# Fitting a nanobody to a helical surface of adenylyl-sulfate kinase

How does a binder cover an oily patch that has charges around its edge? Burying hydrocarbon is generally favorable, but stripping water from a charged group is costly unless a partner takes the water's place. Our target, adenylyl-sulfate kinase from Hyphomicrobiales, poses this problem: its helices present leucines and isoleucines among glutamates, next to loops carrying aspartate and lysine.

Target sequence: MKVLIMGLPNSGKTFLAKKIAEILKVPNINADALRQMCNDWEFSEAGRERQSERMAMIANYENQRNDYVICDFVCPTRKTREIFKAGFVIWMDTSRPCKYPDTIKIFENPKKFDYRVTAFDDADVEKIIIKLLERKNTKIRKS

Starting nanobody: QVQLQESGGGLVQAGGSLRLSCAASGNTSSINLMGWYRQAPGKEREFVAAILSTGSPLYADSVKGRFTISRDNAKNTVYLQMNSLKPEDTAVYYCASNGQKYWGQGTQVTVSS

Folding the sequences together gives this model.
Amino acid sequence: MKVLIMGLPNSGKTFLAKKIAEILKVPNINADALRQMCNDWEFSEAGRERQSERMAMIANYENQRNDYVICDFVCPTRKTREIFKAGFVIWMDTSRPCKYPDTIKIFENPKKFDYRVTAFDDADVEKIIIKLLERKNTKIRKS
Amino acid sequence: QVQLQESGGGLVQAGGSLRLSCAASGNTSSINLMGWYRQAPGKEREFVAAILSTGSPLYADSVKGRFTISRDNAKNTVYLQMNSLKPEDTAVYYCASNGQKYWGQGTQVTVSS
Repeated sequence: MKVLIMGLPNSGKTFLAKKIAEILKVPNINADALRQMCNDWEFSEAGRERQSERMAMIANYENQRNDYVICDFVCPTRKTREIFKAGFVIWMDTSRPCKYPDTIKIFENPKKFDYRVTAFDDADVEKIIIKLLERKNTKIRKS
Repeated sequence: QVQLQESGGGLVQAGGSLRLSCAASGNTSSINLMGWYRQAPGKEREFVAAILSTGSPLYADSVKGRFTISRDNAKNTVYLQMNSLKPEDTAVYYCASNGQKYWGQGTQVTVSS
């Protein structure tokens, strides 16, 4: 299962991603680390779509060997989320300030998500873990 | 490498109790989550309960209030106390280390009416 932790910069995505990945002992893929590895810092529409394609490719590779793969990136538009094809979407909808006006302007609030974080605390981590464990079993039951 | 060994399965009447055990060996310090899954005949495997290394328990809604998961850190063993058993609880119960792909071989629990 590819787990997307999406939201504006400085919303707490990386902190949550590290906690979940440590508990589950699974890979944590950070989008900014991937931009640095590829030396690709273009934030145009084409650049965002290209980044989402790279994130999807690496996440699919890791998902062959891991039950969960935690993916930490802004993923700001419906198109970028459609390219990524997450199995579980966590929306970081916190009140933390964002210093990037261009990112705020293009950001499309998701209409489809599995968990929304508004005031991040330790209880969110446990609730998310339960939903991840149940989601895998619930999907099996629906077949 | 981690090895998981389940025990404590058997035949019990509805309303009865069983205690399952899962002993972990090998590189057990790498385990942050241990848990139980079950598979009924002709059905897919489902989540039952898990316990974090902190001791915090997690339960599926279907077993909450009836099952209790606990951990003995000294023995590297996780226990599933199953009370108020129902025929619907009949399954093979598997111990697993979540996110580690380690599974036990399973233990049969049969609840008769």

Numbering runs sequentially along each chain and follows no antibody scheme. All structures and outcomes here are computed rather than measured, with each change judged by how a model rates the predicted interface.

At the start, the binder's Asn32, in the first binding loop (CDR1), hydrogen-bonds to the backbone of target Glu22 and rests against target Lys25. Binder Leu33 and framework Phe47 both meet target Leu133, while Leu58 in CDR2 lies across target Glu126, Ile129 and Ile130. Each round makes swaps in the template, the best binder so far.

## The three loops and the target helices

Round 1 combines Ser30Asp and Asn32Asp in CDR1, Ser56Tyr in CDR2 and Gly99Asp in CDR3. Computed binding goes down sharply. The model cannot place this variant reliably, so there are no new contacts to read. One plausible cost is that Asp32 lacks the amide with which asparagine can donate a hydrogen bond to the target backbone.

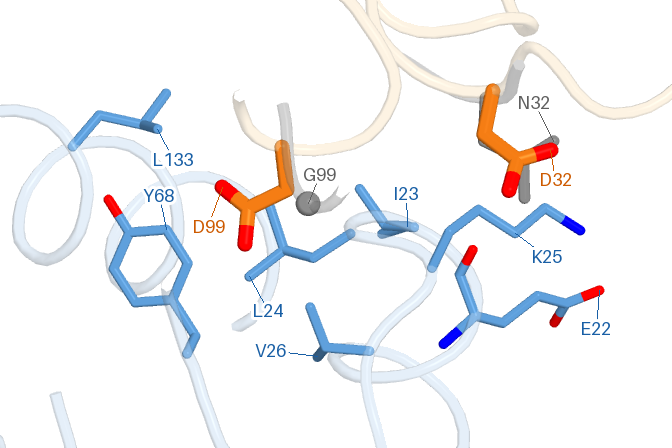
Gly99Asp and Asn32Asp near target Glu22, Leu24 and Lys25, with old side chains gray, new ones orange and target residues blue. Dashes in these pictures mark polar contacts in a single prediction; the text goes by what most predictions agree on, which may be fewer bonds.

Round 2 tries Ser30Lys, Ser56Asn, Gly99Ser and Lys101Arg, a set predicted to be deleterious. Gly99 only grazes target Leu24, whereas Ser99 sits against target Tyr68. Arg101 brushes target Arg65 and Asp67, and the other two new residues find no stable partner. These contacts do not explain the decline.

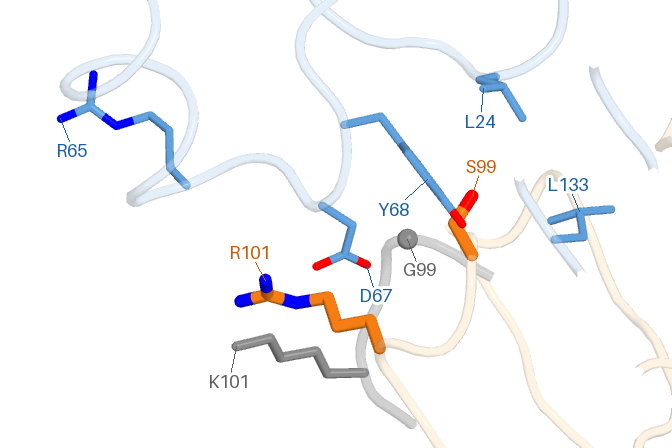
Gly99Ser and Lys101Arg with target Leu24, Arg65, Asp67 and Tyr68.

Round 3 brings Asn32Tyr together with Ala50Gly, Leu52Asn and Leu58Tyr in CDR2. This is expected to be a much weaker binder, and no dependable complex emerges. It gives up the Asn32 amide and puts a polar group where Leu52 skims target Ile23, either of which could contribute.

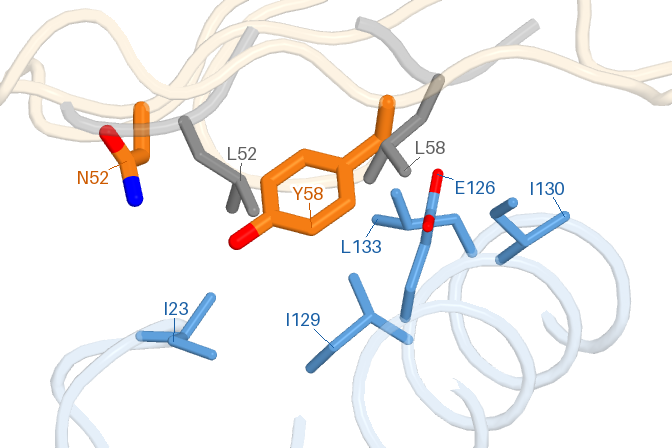
Leu58Tyr and Leu52Asn with target Ile23, Glu126, Ile129 and Ile130.

In round 4, Leu33His, Leu52Ile, Asn98Leu and Gln100Asn are predicted to be strongly deleterious. The binder's placement becomes uncertain. Of the replaced residues, only Leu33 has a substantial contact, with target Leu133, so the more polar histidine is a reasonable suspect.

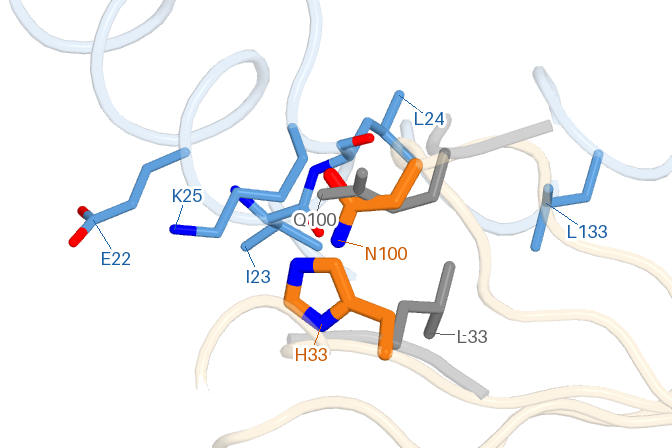
Leu33His and Gln100Asn with target Ile23, Leu24 and Leu133.

Round 5, with Asn32Arg, Ala50Ser, Asn98Leu and Lys101Gln, is predicted to bind more weakly. Arg32 trades the backbone hydrogen bond for a salt bridge to target Glu22, and Ser50 hydrogen-bonds to target Glu126. The binder shifts, bringing Leu98 and Gln101 onto target Leu133 while Phe47 leaves it. The new pairings apparently fail to repay what is lost.

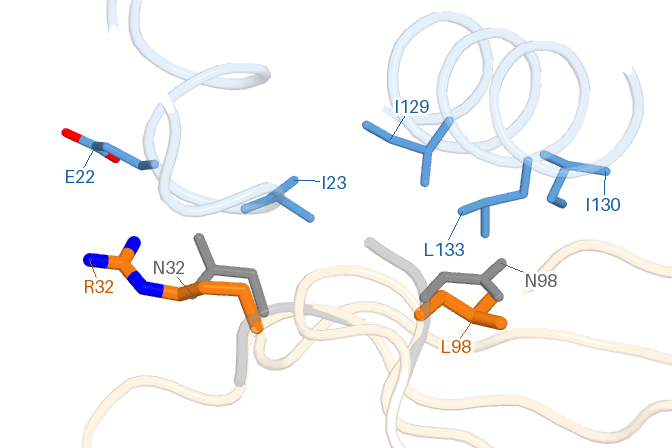
Asn32Arg and Asn98Leu with target Glu22, Ile23 and Leu133.

## The margins of CDR2 and CDR3

Round 6 tests Pro57Thr alone, and computed binding goes down. Neither residue holds a contact with the target, although binder Gln100 gains a hydrogen bond to the backbone of target Leu133. Losing proline might loosen CDR2, but the contacts offer no explanation.

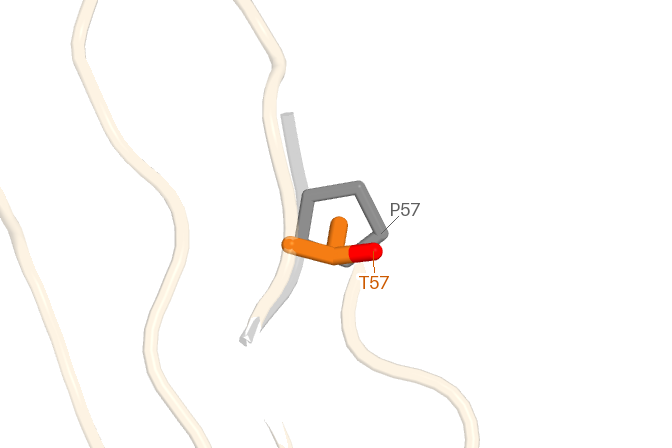
Pro57Thr, with no target residue near enough to draw.

Round 7 makes Leu33Ser, Pro57Leu, Gln100Gly and Lys101Arg. The variant is predicted to bind far more weakly and has no trustworthy docked structure. Serine is probably too small and polar to replace Leu33 against target Leu133, though the other swaps may share the blame.

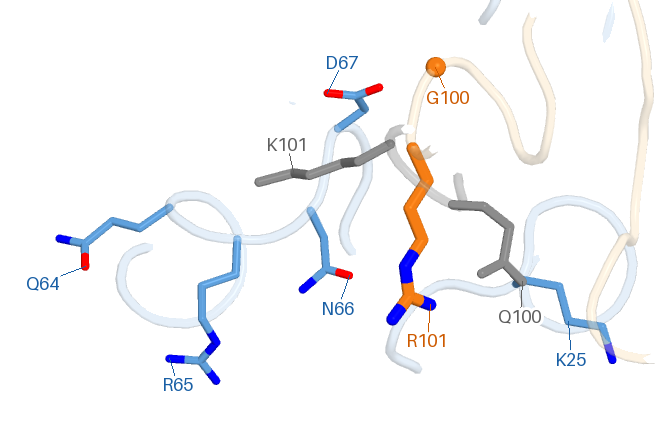
Gln100Gly and Lys101Arg with target Lys25, Arg65 and Asp67.

Round 8 pairs Ser53Asn in CDR2 with Gln100Arg in CDR3. The pair is predicted to be beneficial, and both swaps enter the template. Where Gln100 has no lasting contact, Arg100 forms a salt bridge with target Asp67, lies against and hydrogen-bonds to target Tyr68, and bonds to the backbone of target Leu133 and Arg135.

Arginine suits such a cluster of oxygen atoms because its long chain ends in a positive group that donates hydrogen bonds in several directions. Binder position 53 has no steady partner before or after, so Arg100 is the likelier cause, though this round does not separate them.

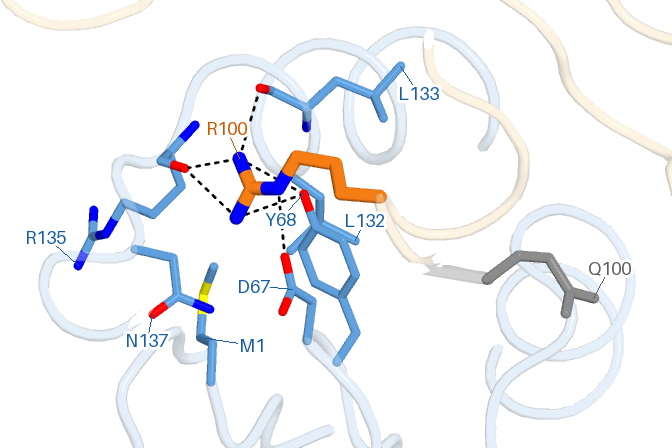
Gln100Arg with target Asp67, Tyr68, Leu133 and Arg135.

## Binder position 58 and the CDR3 loop

Round 9 introduces Leu58Arg and Tyr59Phe in CDR2, and the result is expected to be a weaker binder. Arg58 gains a salt bridge to target Glu126 but loses leucine's contact with target Ile129. Phe59 remains marginal, and binder Leu52 comes away from target Ile23. Hydrophobic coverage may matter more here than charge pairing.

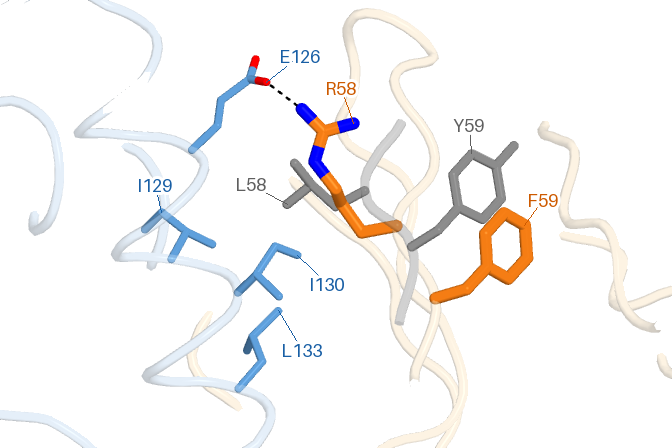
Leu58Arg and Tyr59Phe with target Glu126, Ile129 and Ile130.

Round 10 couples Leu58Arg with Arg100Glu. Computed binding falls steeply, and the model settles on no clear arrangement. Glutamate cannot donate arginine's hydrogen bonds and would presumably be repelled by target Asp67.

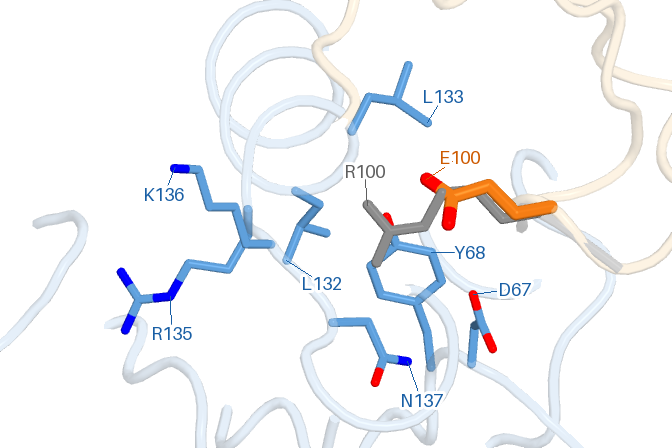
Arg100Glu with target Asp67, Tyr68 and Arg135.

In round 11, Gly99Leu and Arg100Leu are predicted to be highly deleterious. No reliable complex is available to inspect. In the template, Gly99 makes a backbone-to-backbone hydrogen bond with target Leu24. One leucine may obstruct that close approach, while the other cannot reproduce the polar network of Arg100.

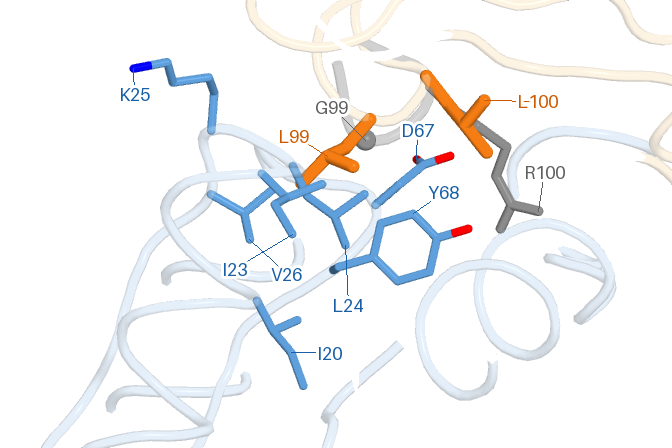
Arg100Leu and Gly99Leu with target Leu24, Asp67 and Tyr68.

Round 12 makes the single swap Leu58Phe, which is predicted to bind more tightly and is carried forward. Phe58 touches the same target residues as leucine: Glu126, Ile129 and Ile130. Its broad, nonpolar ring probably covers this stretch of helix more fully.

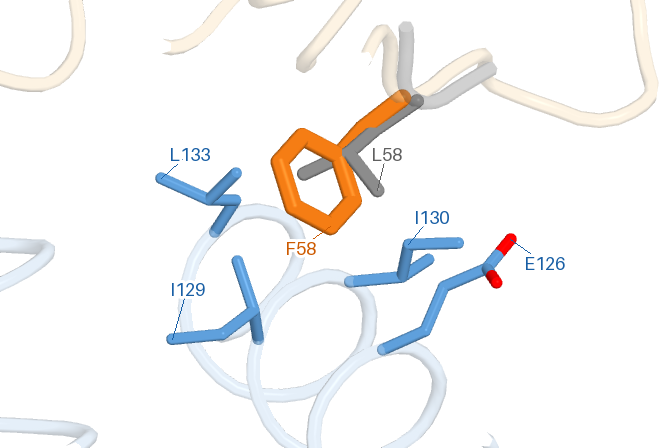
Leu58Phe with target Glu126, Ile129 and Ile130.

Round 13 tests Arg100Ala, and computed binding goes down by a wide margin. Alanine only brushes target Asp67 and Lys136, with none of arginine's polar bonds. The binder also shifts, breaking the bond between its Gly99 and target Leu24. This isolated swap shows that Arg100 matters and suggests that it holds the neighboring backbone in place.

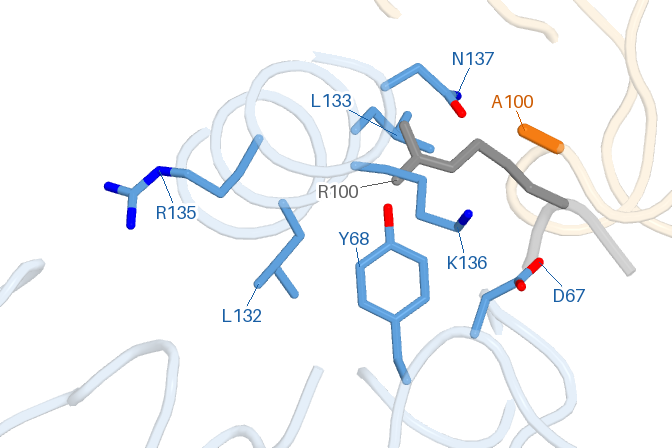
Arg100Ala with target Asp67, Tyr68 and Lys136.

Round 14 joins Phe58Tyr to Asn98Met, giving what is expected to be a weaker binder. Tyr58 keeps the ring's partners, but Met98 meets target Leu133 where Asn98 met target Lys25. In the shifted complex, both the Gly99 backbone bond and the Arg100 salt bridge disappear. That points to a disturbed CDR3, without excluding a cost from tyrosine's hydroxyl.

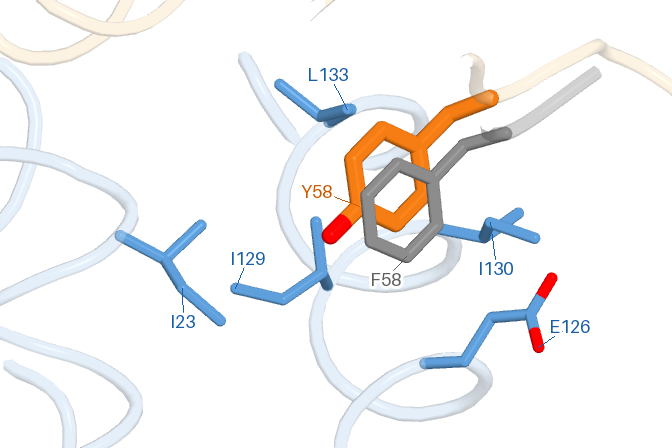
Phe58Tyr with target Glu126, Ile129 and Ile130.

## Around target Ile23, Leu24 and Lys25

In round 15, Ser30Arg in CDR1 is predicted to be deleterious. Both side chains make only glancing contact with target Lys25. Repulsion between positive charges is possible, but the contacts leave the cause open.

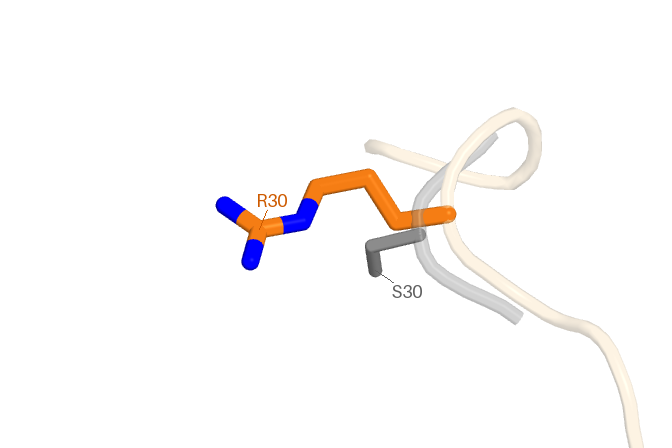
Ser30Arg, with no target residue within drawing range.

Round 16 combines Ser30Gly, Asn32Tyr, Phe58Leu and Gly99Ser. The variant is predicted to bind much more weakly, and its position on the target is unresolved. It undoes round 12 and alters both Asn32 and Gly99, which bond to the target backbone, so several losses may add up.

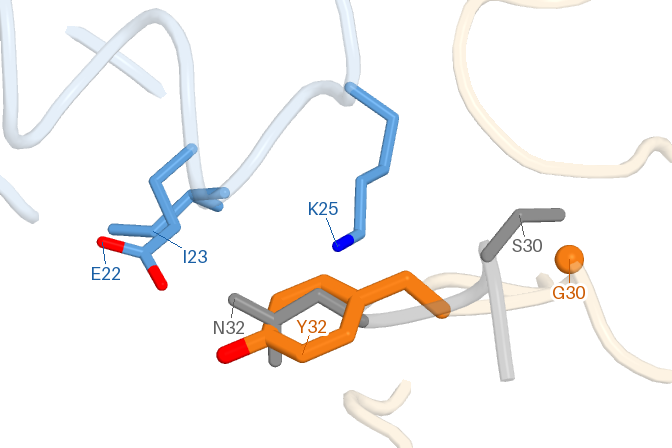
Asn32Tyr and Ser30Gly with target Glu22, Ile23 and Lys25.

Round 17 tries Gly99Tyr by itself. Computed binding drops heavily, leaving no convincing complex. Glycine has only a hydrogen for a side chain, which probably lets its backbone reach target Leu24. A shortage of room would also fit the earlier variants with aspartate, serine or leucine here.

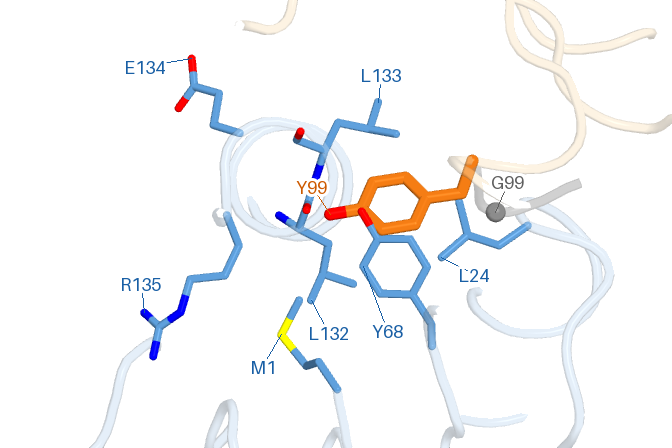
Gly99Tyr with target Leu24, Tyr68 and Leu133.

Round 18 makes Thr28Val and Met34Ile in CDR1, with Leu52Phe and Pro57Thr in CDR2. Computed binding goes up, and all four join the template. Leu52 rests on target Ile23 alone, whereas Phe52 also reaches target Glu126, Ile129 and Ile130, spanning the two helices.

The binder shifts so that its Asn32 adds a bond to the backbone of target Ile23, Thr54 bonds to target Glu126, and Phe47 reaches target Ile130. In exchange, binder Leu33 and Tyr37 lose contacts with target Leu133, and Asn32 leaves target Lys25. Phe52 is the likeliest contributor because the other swapped residues have no steady target contact, but it is not tested alone. Pro57Thr was unfavorable by itself in round 6, so being carried forward does not show that a swap helps.

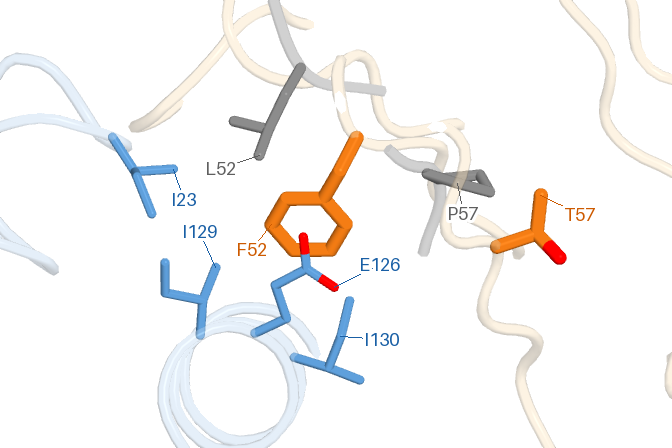
Leu52Phe and Pro57Thr with target Ile23, Glu126, Ile129 and Ile130.

## The interface as a whole

The best design is the round 18 template, which is expected to be a far stronger binder than the start and has a confidently modelled interface. It carries Thr28Val, Met34Ile, Leu52Phe, Ser53Asn, Pro57Thr, Leu58Phe and Gln100Arg.

Final sequence: QVQLQESGGGLVQAGGSLRLSCAASGNVSSINLIGWYRQAPGKEREFVAAIFNTGSTFYADSVKGRFTISRDNAKNTVYLQMNSLKPEDTAVYYCASNGRKYWGQGTQVTVSS

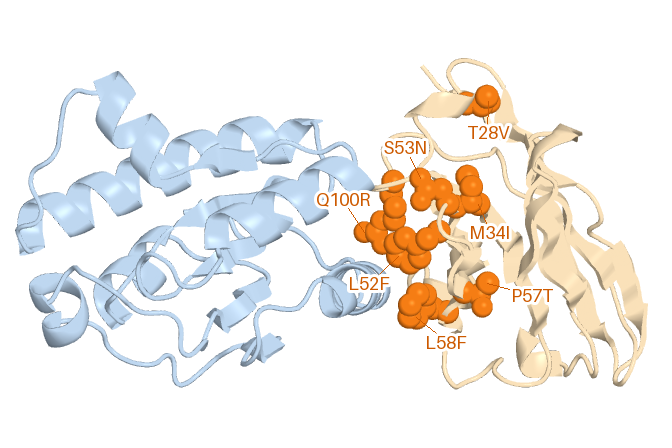
The final complex, with the target pale blue, the binder pale orange and side chains that differ from the start as orange spheres.

The predictions favor a binder with an aromatic center. Phe47, Phe52 and Phe58 together cover target Ile23, Ile129, Ile130 and Leu133, and the benefit of the ring is best established at position 58.

Around that center, they favor well-placed polar groups. Binder position 100 calls for arginine, which pairs with target Asp67 and Tyr68, and position 99 for glycine, whose backbone bonds to target Leu24. Less directly, they support keeping Asn32 against the backbone of target Glu22 and Ile23, and Asn98 beside target Leu24 and Lys25. The binder's small Thr54 and Ser56 supply hydrogen bonds to target Glu126.

The predictions argue against adding bulk at position 99 or replacing Arg100 with a nonpolar or acidic residue. Polar replacements for Leu33 also fare poorly, though only tested alongside other swaps. A new salt bridge is no guarantee either: variants with arginine at 32 or 58 form one, yet give up existing contacts and are predicted to bind more weakly.